Designing an antibody Fv against an archaeal MoaD/ThiS family protein

This site poses two chemical problems at once. Part of it is a strand surface with aromatic and greasy side chains bordered by charges. The rest is largely a Pro-Pro-Ile-Gly-Gly-Gly tail, whose glycines offer little to grip except backbone. The target is a MoaD/ThiS family protein from a Candidatus Bathyarchaeota archaeon. All structures and binding changes here came from computational prediction, and none was measured.

Target sequence: MMKITIKFYGIAYDKTGNREWRQELDEKTTIKLLLEKIVTKYPALGELVYGRDKKMLDYLAISINNRDILGLNGFNTVLHDGDMVFIMPPIGGG

Starting Fv: VH: EVQLVQSGAEVKKPGESLNISCKASGYTFTDYLIAWVRQLPGKGLEWMGIIIPEDDFIRYSPSFQGQVTISADKSISTAYLQWRSLKASDSAVYYCARIDEDEGKMDLWGRGTLVTVSS VL: QSVLTQPPSVSGAPGQRVTISCAGSSSNVGAGSNFYWYQQLPGTAPKLLIYGNDKRPSGVPDRFSGSKSGTSASLAITGLQAEDEADYYCQSADGSLGANSVFGTGTKVTVL

In silico complex, binder last:
Amino acid sequence: MMKITIKFYGIAYDKTGNREWRQELDEKTTIKLLLEKIVTKYPALGELVYGRDKKMLDYLAISINNRDILGLNGFNTVLHDGDMVFIMPPIGGG
Amino acid sequence: EVQLVQSGAEVKKPGESLNISCKASGYTFTDYLIAWVRQLPGKGLEWMGIIIPEDDFIRYSPSFQGQVTISADKSISTAYLQWRSLKASDSAVYYCARIDEDEGKMDLWGRGTLVTVSS
Amino acid sequence: QSVLTQPPSVSGAPGQRVTISCAGSSSNVGAGSNFYWYQQLPGTAPKLLIYGNDKRPSGVPDRFSGSKSGTSASLAITGLQAEDEADYYCQSADGSLGANSVFGTGTKVTVL
Repeated sequence: MMKITIKFYGIAYDKTGNREWRQELDEKTTIKLLLEKIVTKYPALGELVYGRDKKMLDYLAISINNRDILGLNGFNTVLHDGDMVFIMPPIGGG
Repeated sequence: EVQLVQSGAEVKKPGESLNISCKASGYTFTDYLIAWVRQLPGKGLEWMGIIIPEDDFIRYSPSFQGQVTISADKSISTAYLQWRSLKASDSAVYYCARIDEDEGKMDLWGRGTLVTVSS
Repeated sequence: QSVLTQPPSVSGAPGQRVTISCAGSSSNVGAGSNFYWYQQLPGTAPKLLIYGNDKRPSGVPDRFSGSKSGTSASLAITGLQAEDEADYYCQSADGSLGANSVFGTGTKVTVL
């Protein structure tokens, strides 16, 4: 089990009501699986994560330890113990 | 008085380091983000990156990744923009601006820091 | 390279209406993106003029109005006054590149 901290900003914070959510996850959990778990806990985020065709949107900016997942493996990026995941809308033009 | 106070103008040579500052007053520094914006002589505005001081979360525009360092010191309500080795092409005015998290608006700007890099 | 395209200049006589376009594309303006407008008077820092496509901060006169259509935005200035002579920049998020933002190319407004 890995310990992961998720932080929510902007509209992601508005939809969850929480700045921070701590989770214990199975080893090799991906961002895709994490987002499924987040939407299960916070259904109001569903429309920001998934389109009407159930495909994952790229609207929310998702970073792991100050690195955007677009510079990693995208939604297939694997999490590690102690990772901090930031979930936010685009900032400075939002 | 709610304001961002930027450090004074700098005249530097290529290869020198530089750290310019942006000090917040009149509001809670850690409740907002800080953006840095470049304006080259006679040109438009360029978004450089942001910092969330509360979390030390930093995000760079791809054009500026690896070119500058953004940082903050919460204890003195100050954000920084730093170069390890200046180039002549870094000559510009650099603005800091506060970002409202909820609406994403840059509603408070510093007056800018003029950086001149010439041999 | 992502950019929001604005006309380089527009002009009008005092009391007239001018509009400034801000053209984006699906590659640099995501669906649901908000547009922002900034006024930069000569020799000064930018000042927020419009946020959330059409909202004015306190202190901005109602003769400034913004609108959005698809991936494009427009700023209208009615009752043009001499103090409106400035550079104007639109801004929007670049949703396809995460939290990045993009400014427009800028428009100089001249009062005749």

Binder residues are marked HC (heavy chain) or LC (light chain), and unmarked residues belong to the target. Numbering runs sequentially along each chain rather than following an antibody scheme.

In the starting model, CDR-H2 lay against Lys7, Tyr9, Phe86 and Met88 on the strands and reached Asn66 and Asp68. CDR-H3 met Gly10, Arg19 and the tail, which CDR-L3 also contacted. Each round was compared with the parent sequence, meaning the best design up to that point.

Round 1 evaluated HC Gly104Pro, which was predicted to hurt binding badly. This CDR-H3 glycine had made a backbone hydrogen bond with Gly93, and the variant could not be placed reliably on the target. Proline lacks an amide hydrogen and restricts the backbone, either of which could have disrupted the loop's fit.

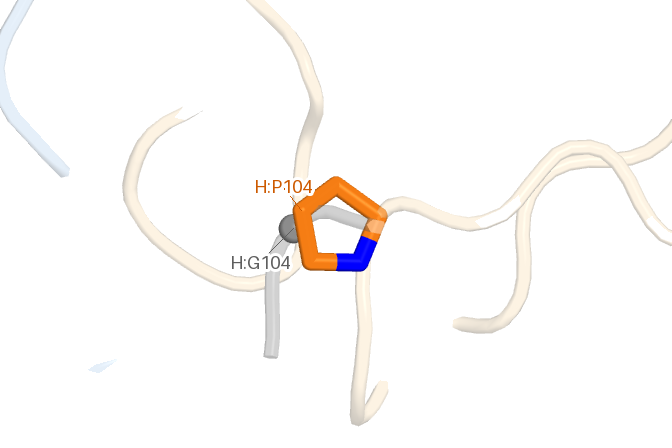
HC Gly104Pro, with no target residue near enough to draw; close-ups show the old side chain in gray, the new in orange and target residues in blue. Each close-up shows one of several predicted models, with close polar atoms joined by dashes; a bond that most other predictions lack is treated as absent in the text.

With LC Ala99Arg in round 2, binding was expected to stay level with the parent sequence. The CDR-L3 alanine had only grazed the target. Arginine formed a salt bridge with Asp58, hydrogen bonded to the backbone from Asp58 to Leu60, and packed against Leu60, Ala61, Leu70 and Pro90. The cost of ordering and desolvating a long, charged side chain may have offset these gains.

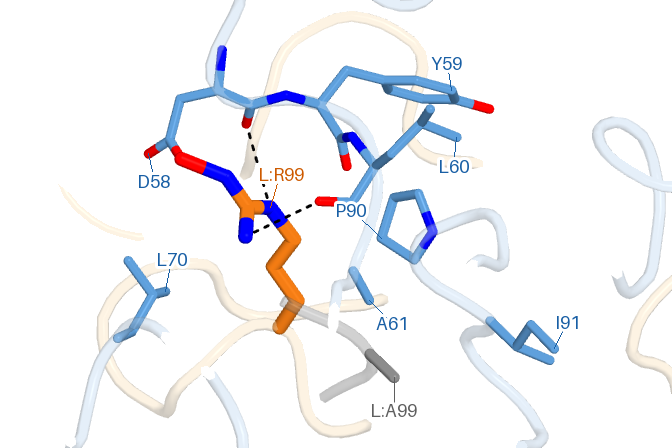
LC Ala99Arg beside Asp58, Tyr59, Leu60, Ala61, Leu70 and Pro90.

In round 3, predicted binding by HC Glu101Tyr trailed that of the parent sequence. The CDR-H3 glutamate had paired with Arg19, hydrogen bonded to the Gly10 backbone and rested against Tyr9 and Gly10. No dependable pose emerged with tyrosine, plausibly because a bulky neutral ring could not replace the carboxylate.

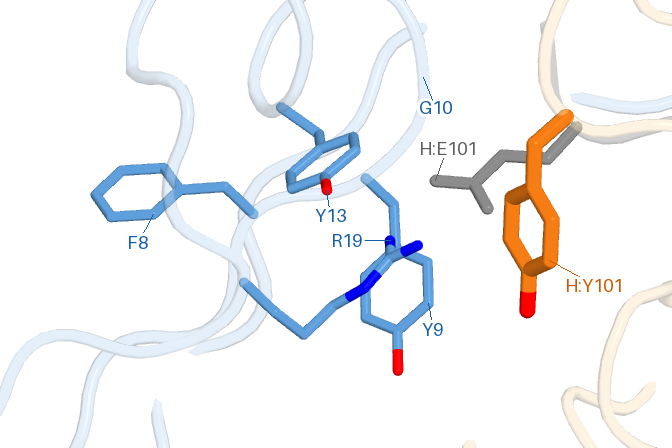
HC Glu101Tyr laid onto the earlier design's pose, near Tyr9, Gly10, Tyr13 and Arg19.

Round 4 tested HC Asp56Asn, which neither helped nor hurt predicted binding. Both residues only brushed Asn66, suggesting that this CDR-H2 charge mattered little. Elsewhere, LC Asn34 gained a backbone hydrogen bond with Gly93 while LC Gln91 lost its packing there.

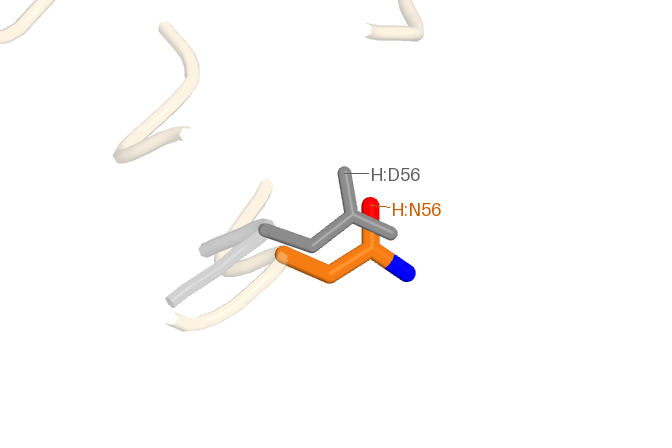
HC Asp56Asn, with no target residue close enough to show.

HC Ile52Ser, in round 5, was expected to weaken binding sharply. The CDR-H2 isoleucine had packed against Tyr9, and with serine the complex became uncertain. A small hydroxyl side chain probably left that aromatic ring without the nonpolar cover it needed.

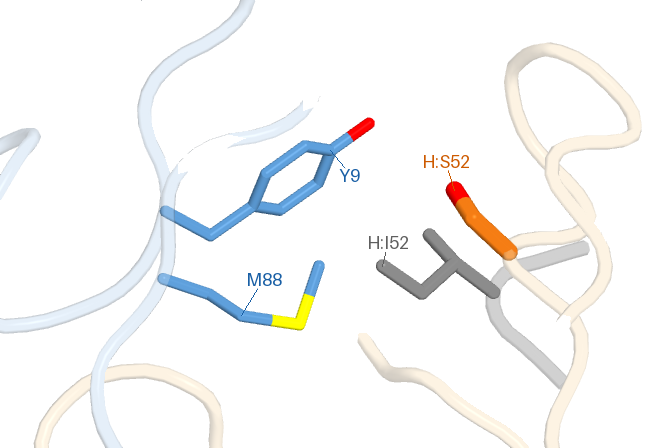
HC Ile52Ser next to Tyr9 and Met88.

In round 6, modelled binding by LC Gly95Ser resembled that of the parent sequence. The glycine had no consistent target contact, serine merely skimmed Leu70, and LC Gln91 stopped packing on Gly93. This part of CDR-L3 seemed to have room for a small side chain but little use for one.

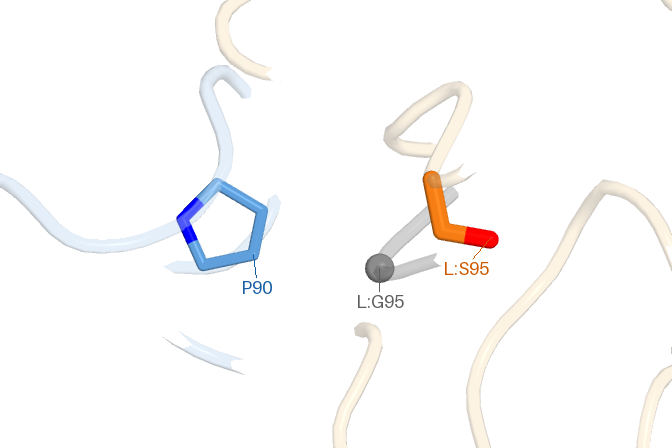
LC Gly95Ser near Pro90.

Round 7 evaluated HC Leu33Tyr, which helped predicted binding and became the parent sequence. Leucine in CDR-H1 had reached only Ile91, whereas tyrosine packed against Tyr9, Met88 and Ile91, apparently tying the strand surface to the tail. The pose shifted too. Framework residue HC Trp47 met Ile91, and LC Gly32 and LC Asn34 formed backbone hydrogen bonds with Gly94 and Gly92, respectively. HC Ile99 and LC Gln91 lost their packing on the tail, so the gain may have reflected the whole rearrangement.

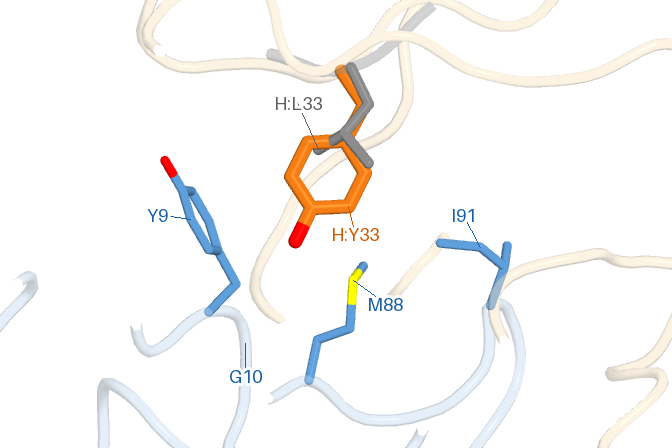
HC Leu33Tyr among Tyr9, Gly10, Met88 and Ile91.

With HC Gly104His in round 8, binding was expected to increase, and the mutation was carried forward. In the shifted pose, the glycine had only grazed Ile91. Histidine packed against it and hydrogen bonded to the Gly92 backbone, a reasonable use of a polar ring beside this tail. HC Ile52 also reached Met88 and HC Ile99 regained Ile91, though HC Arg59 lost a hydrogen bond to Ser63.

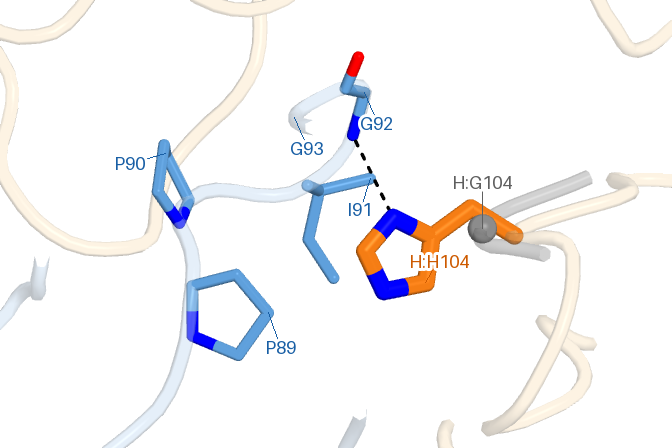
HC Gly104His alongside the tail from Pro89 to Gly93.

In round 9, computed binding by LC Ser101Gly fell below that of the parent sequence. The CDR-L3 serine had packed against Ile91 and hydrogen bonded to its backbone, while glycine kept only a glancing contact. The small hydroxyl side chain likely helped anchor the tail.

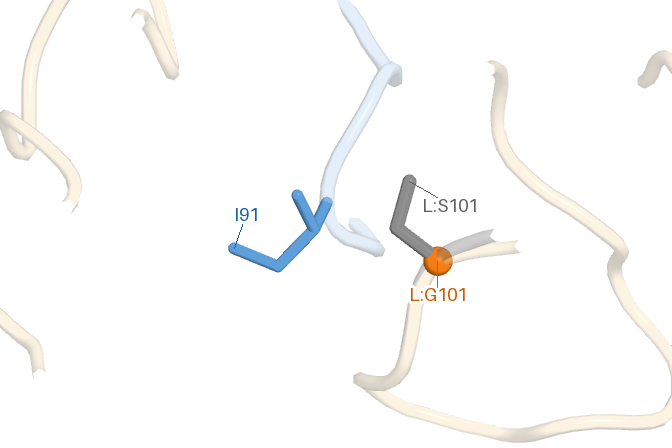
LC Ser101Gly beside Ile91.

Round 10 tested LC Ser96Val, which was predicted to hurt binding severely. Both residues scarcely reached Leu70, so the local contacts did not explain it. Farther away, HC Tyr33 lost Tyr9, HC Ile99 lost Ile91, and HC Arg59 traded its hydrogen bond to Asn66 for a salt bridge with Asp68. The branched valine may have reshaped CDR-L3 and disturbed the wider fit.

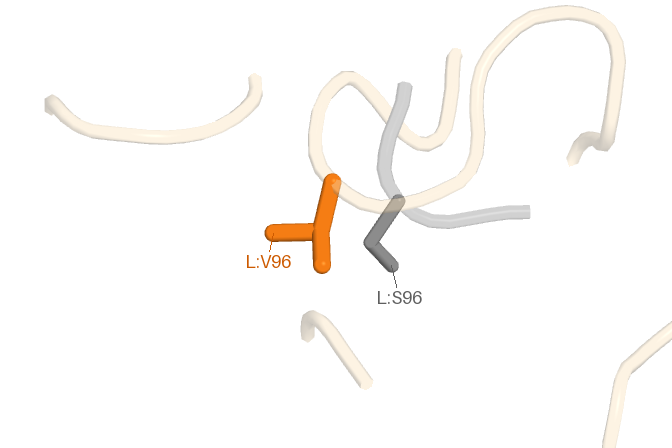
LC Ser96Val, with no target residue within drawing range.

With HC His104Ser in round 11, binding was expected to hold about steady, and histidine stayed. Serine gave up the packing on Ile91 and the hydrogen bond to Gly92, while HC Arg59 recovered its bond to Ser63. Histidine's particular contacts were therefore probably not the whole reason for its advantage over glycine. Both histidine and serine may have steadied the loop without proline's constraints.

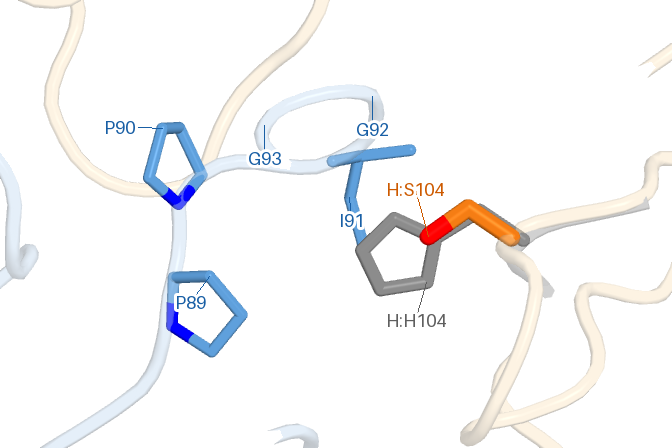
HC His104Ser by the tail residues Pro89 to Gly93.

In round 12, predicted binding by HC Tyr33Arg lagged far behind the parent sequence. Tyrosine had spanned Tyr9, Met88 and Ile91, and arginine gave no trustworthy pose. This largely nonpolar patch had accepted leucine and favored tyrosine, so burying a charge was the likely problem.

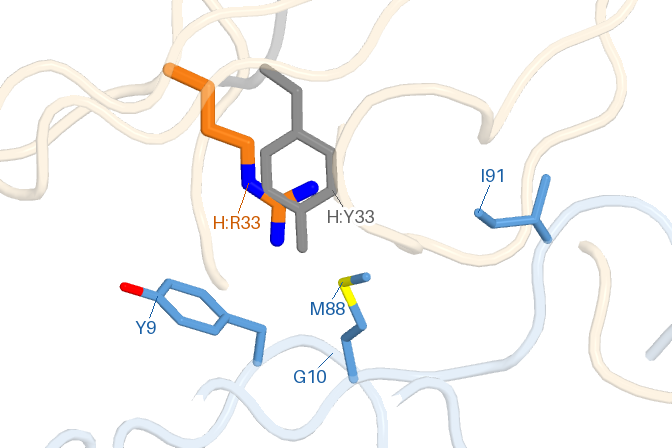
HC Tyr33Arg facing Tyr9, Gly10, Met88 and Ile91.

Round 13 evaluated HC Asp55Gly, which hurt modelled binding. The CDR-H2 aspartate had formed a salt bridge with Lys7, hydrogen bonded to Tyr9 and packed against Phe86, all of which glycine barely reached. HC Glu54 took over the polar bonds, but HC Tyr33 lost Tyr9, HC Ile99 lost Ile91 and HC Arg59 lost its bond to Asn66. A neighboring carboxylate seemed an imperfect substitute.

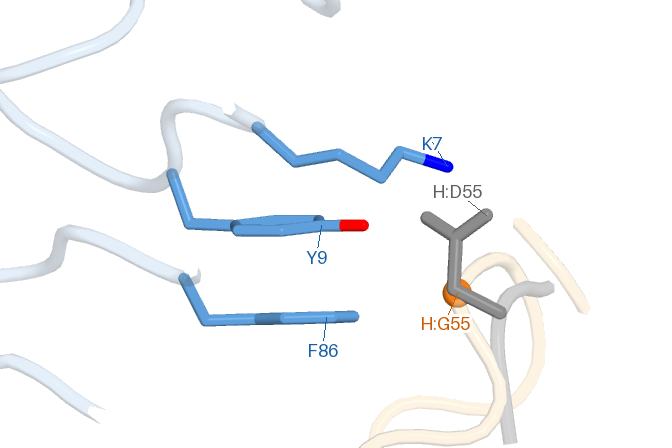
HC Asp55Gly near Lys7, Tyr9 and Phe86.

LC Ser92Arg, in round 14, was expected to reduce binding greatly. Serine had lightly touched Ile91 and Gly92, and arginine grazed only Ile91. Contacts were actually gained elsewhere, including LC Val29 against Tyr59 and a backbone hydrogen bond between LC Ala93 and Ile91. The contacts did not account for the drop, although a large charged residue may have strained CDR-L3.

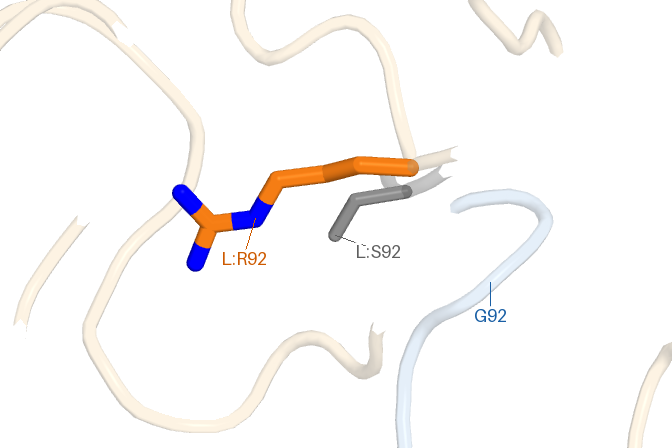
LC Ser92Arg close to Gly92.

In round 15, computed binding by LC Gly98Glu roughly matched that of the parent sequence. Glycine had skirted Ala61, Asp68, Leu70 and Pro90, while glutamate packed against Asp68 despite their like charges. HC Arg59 gained a hydrogen bond to Ser63, and HC Ile99 and LC Ala99 lost contacts with Ile91. These changes may simply have balanced.

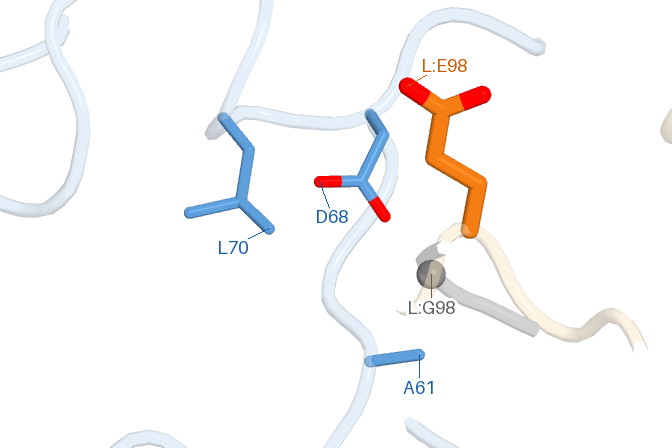
LC Gly98Glu with Ala61, Asp68 and Leu70.

Round 16 tested LC Asn34Tyr, which was predicted to hurt binding. This CDR-L1 position kept its backbone hydrogen bond with Gly92, and the ring added packing on Gly94, but LC Gly32 lost its backbone bond to that same residue. The ring may have crowded the tail's tip, and new bonds from HC Arg59 to Ser63 and Asp68 did not compensate.

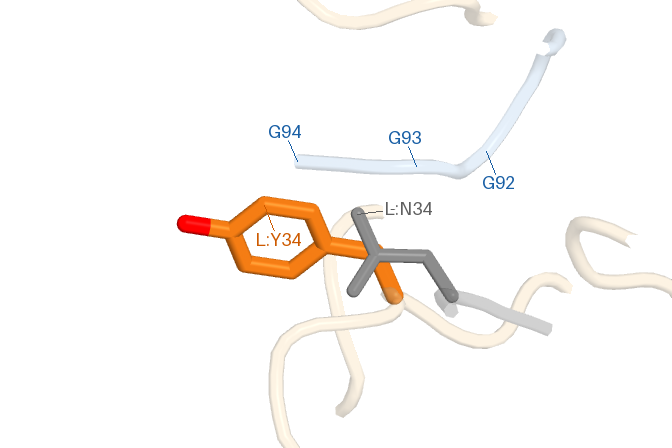
LC Asn34Tyr against Gly92, Gly93 and Gly94.

With HC Arg59Glu in round 17, binding was expected to rise, and this variant became the parent sequence. The CDR-H2 arginine had hydrogen bonded to the Asn66 backbone and packed against Asp68. Glutamate lost both contacts and put a like charge near Asp68, so local chemistry did not explain the gain. HC Asp55 added packing on Tyr9 while HC Phe57 left Ser63, hinting that the loop had settled differently.

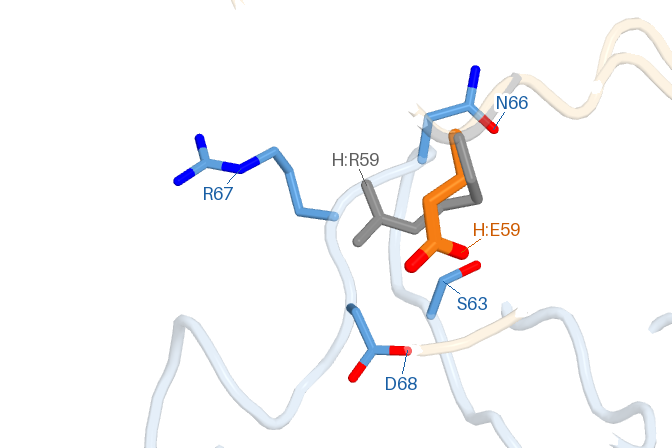
HC Arg59Glu near Ser63, Asn66, Arg67 and Asp68.

In round 18, predicted binding by LC Gln91Val fell far short of the parent sequence. Glutamine had only brushed Ile91, and valine made no lasting contact, while HC Phe57 and HC Glu59 picked up Ser63. So small a contact loss hardly explained the result. The glutamine may instead have supported the base of CDR-L3.

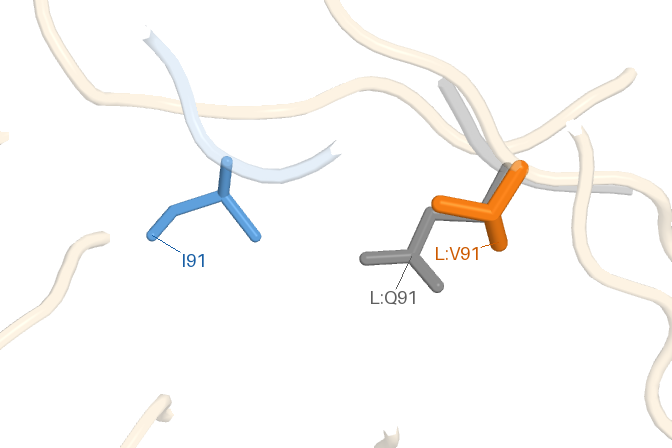
LC Gln91Val beside Ile91.

The best design overall was HC Leu33Tyr/Arg59Glu/Gly104His with the light chain unchanged. It was predicted to bind far better than the starting Fv, and its interface was modelled with confidence.

Final Fv: VH: EVQLVQSGAEVKKPGESLNISCKASGYTFTDYYIAWVRQLPGKGLEWMGIIIPEDDFIEYSPSFQGQVTISADKSISTAYLQWRSLKASDSAVYYCARIDEDEHKMDLWGRGTLVTVSS VL: QSVLTQPPSVSGAPGQRVTISCAGSSSNVGAGSNFYWYQQLPGTAPKLLIYGNDKRPSGVPDRFSGSKSGTSASLAITGLQAEDEADYYCQSADGSLGANSVFGTGTKVTVL

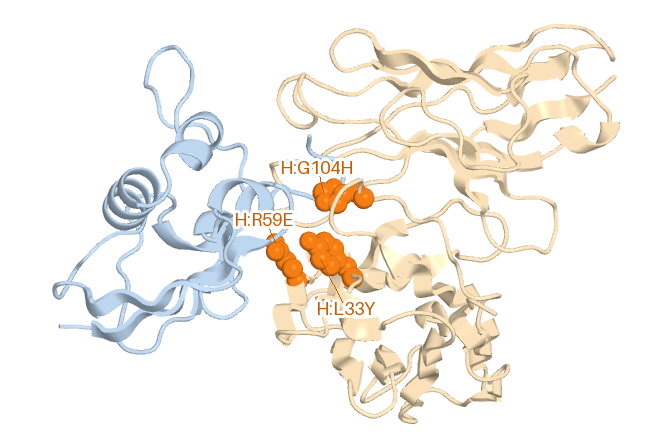
The final complex, with the target in pale blue, the binder in pale orange and side chains that differ from the start as orange spheres.

For this target, the predictions favored nonpolar cover over Tyr9, Met88 and Ile91, with an aromatic ring at HC position 33 and a hydrophobic side chain at HC position 52. HC Phe57 extended that cover to Phe86, and HC Trp47, HC Ile50 and HC Ile99 surrounded Ile91, though none of these was varied. At the rim, the models preferred carboxylates at HC position 55 for Lys7 and HC position 101 for Arg19. Glutamate also outdid arginine at HC position 59, for unclear reasons.

The tail was held largely through its backbone, by LC Gly32, LC Asn34, LC Ala99 and the small hydroxyl side chain of LC Ser101, with histidine or serine suiting HC position 104. The predictions argued against proline at that position, arginine or serine in the nonpolar patch, and a bulky ring at LC position 34. They also favored keeping LC Gln91, LC Ser92 and LC Ser96, where replacements were costly despite minimal target contact. Extra contacts around Asp58, Asp68 and Leu70 did not by themselves improve predicted binding.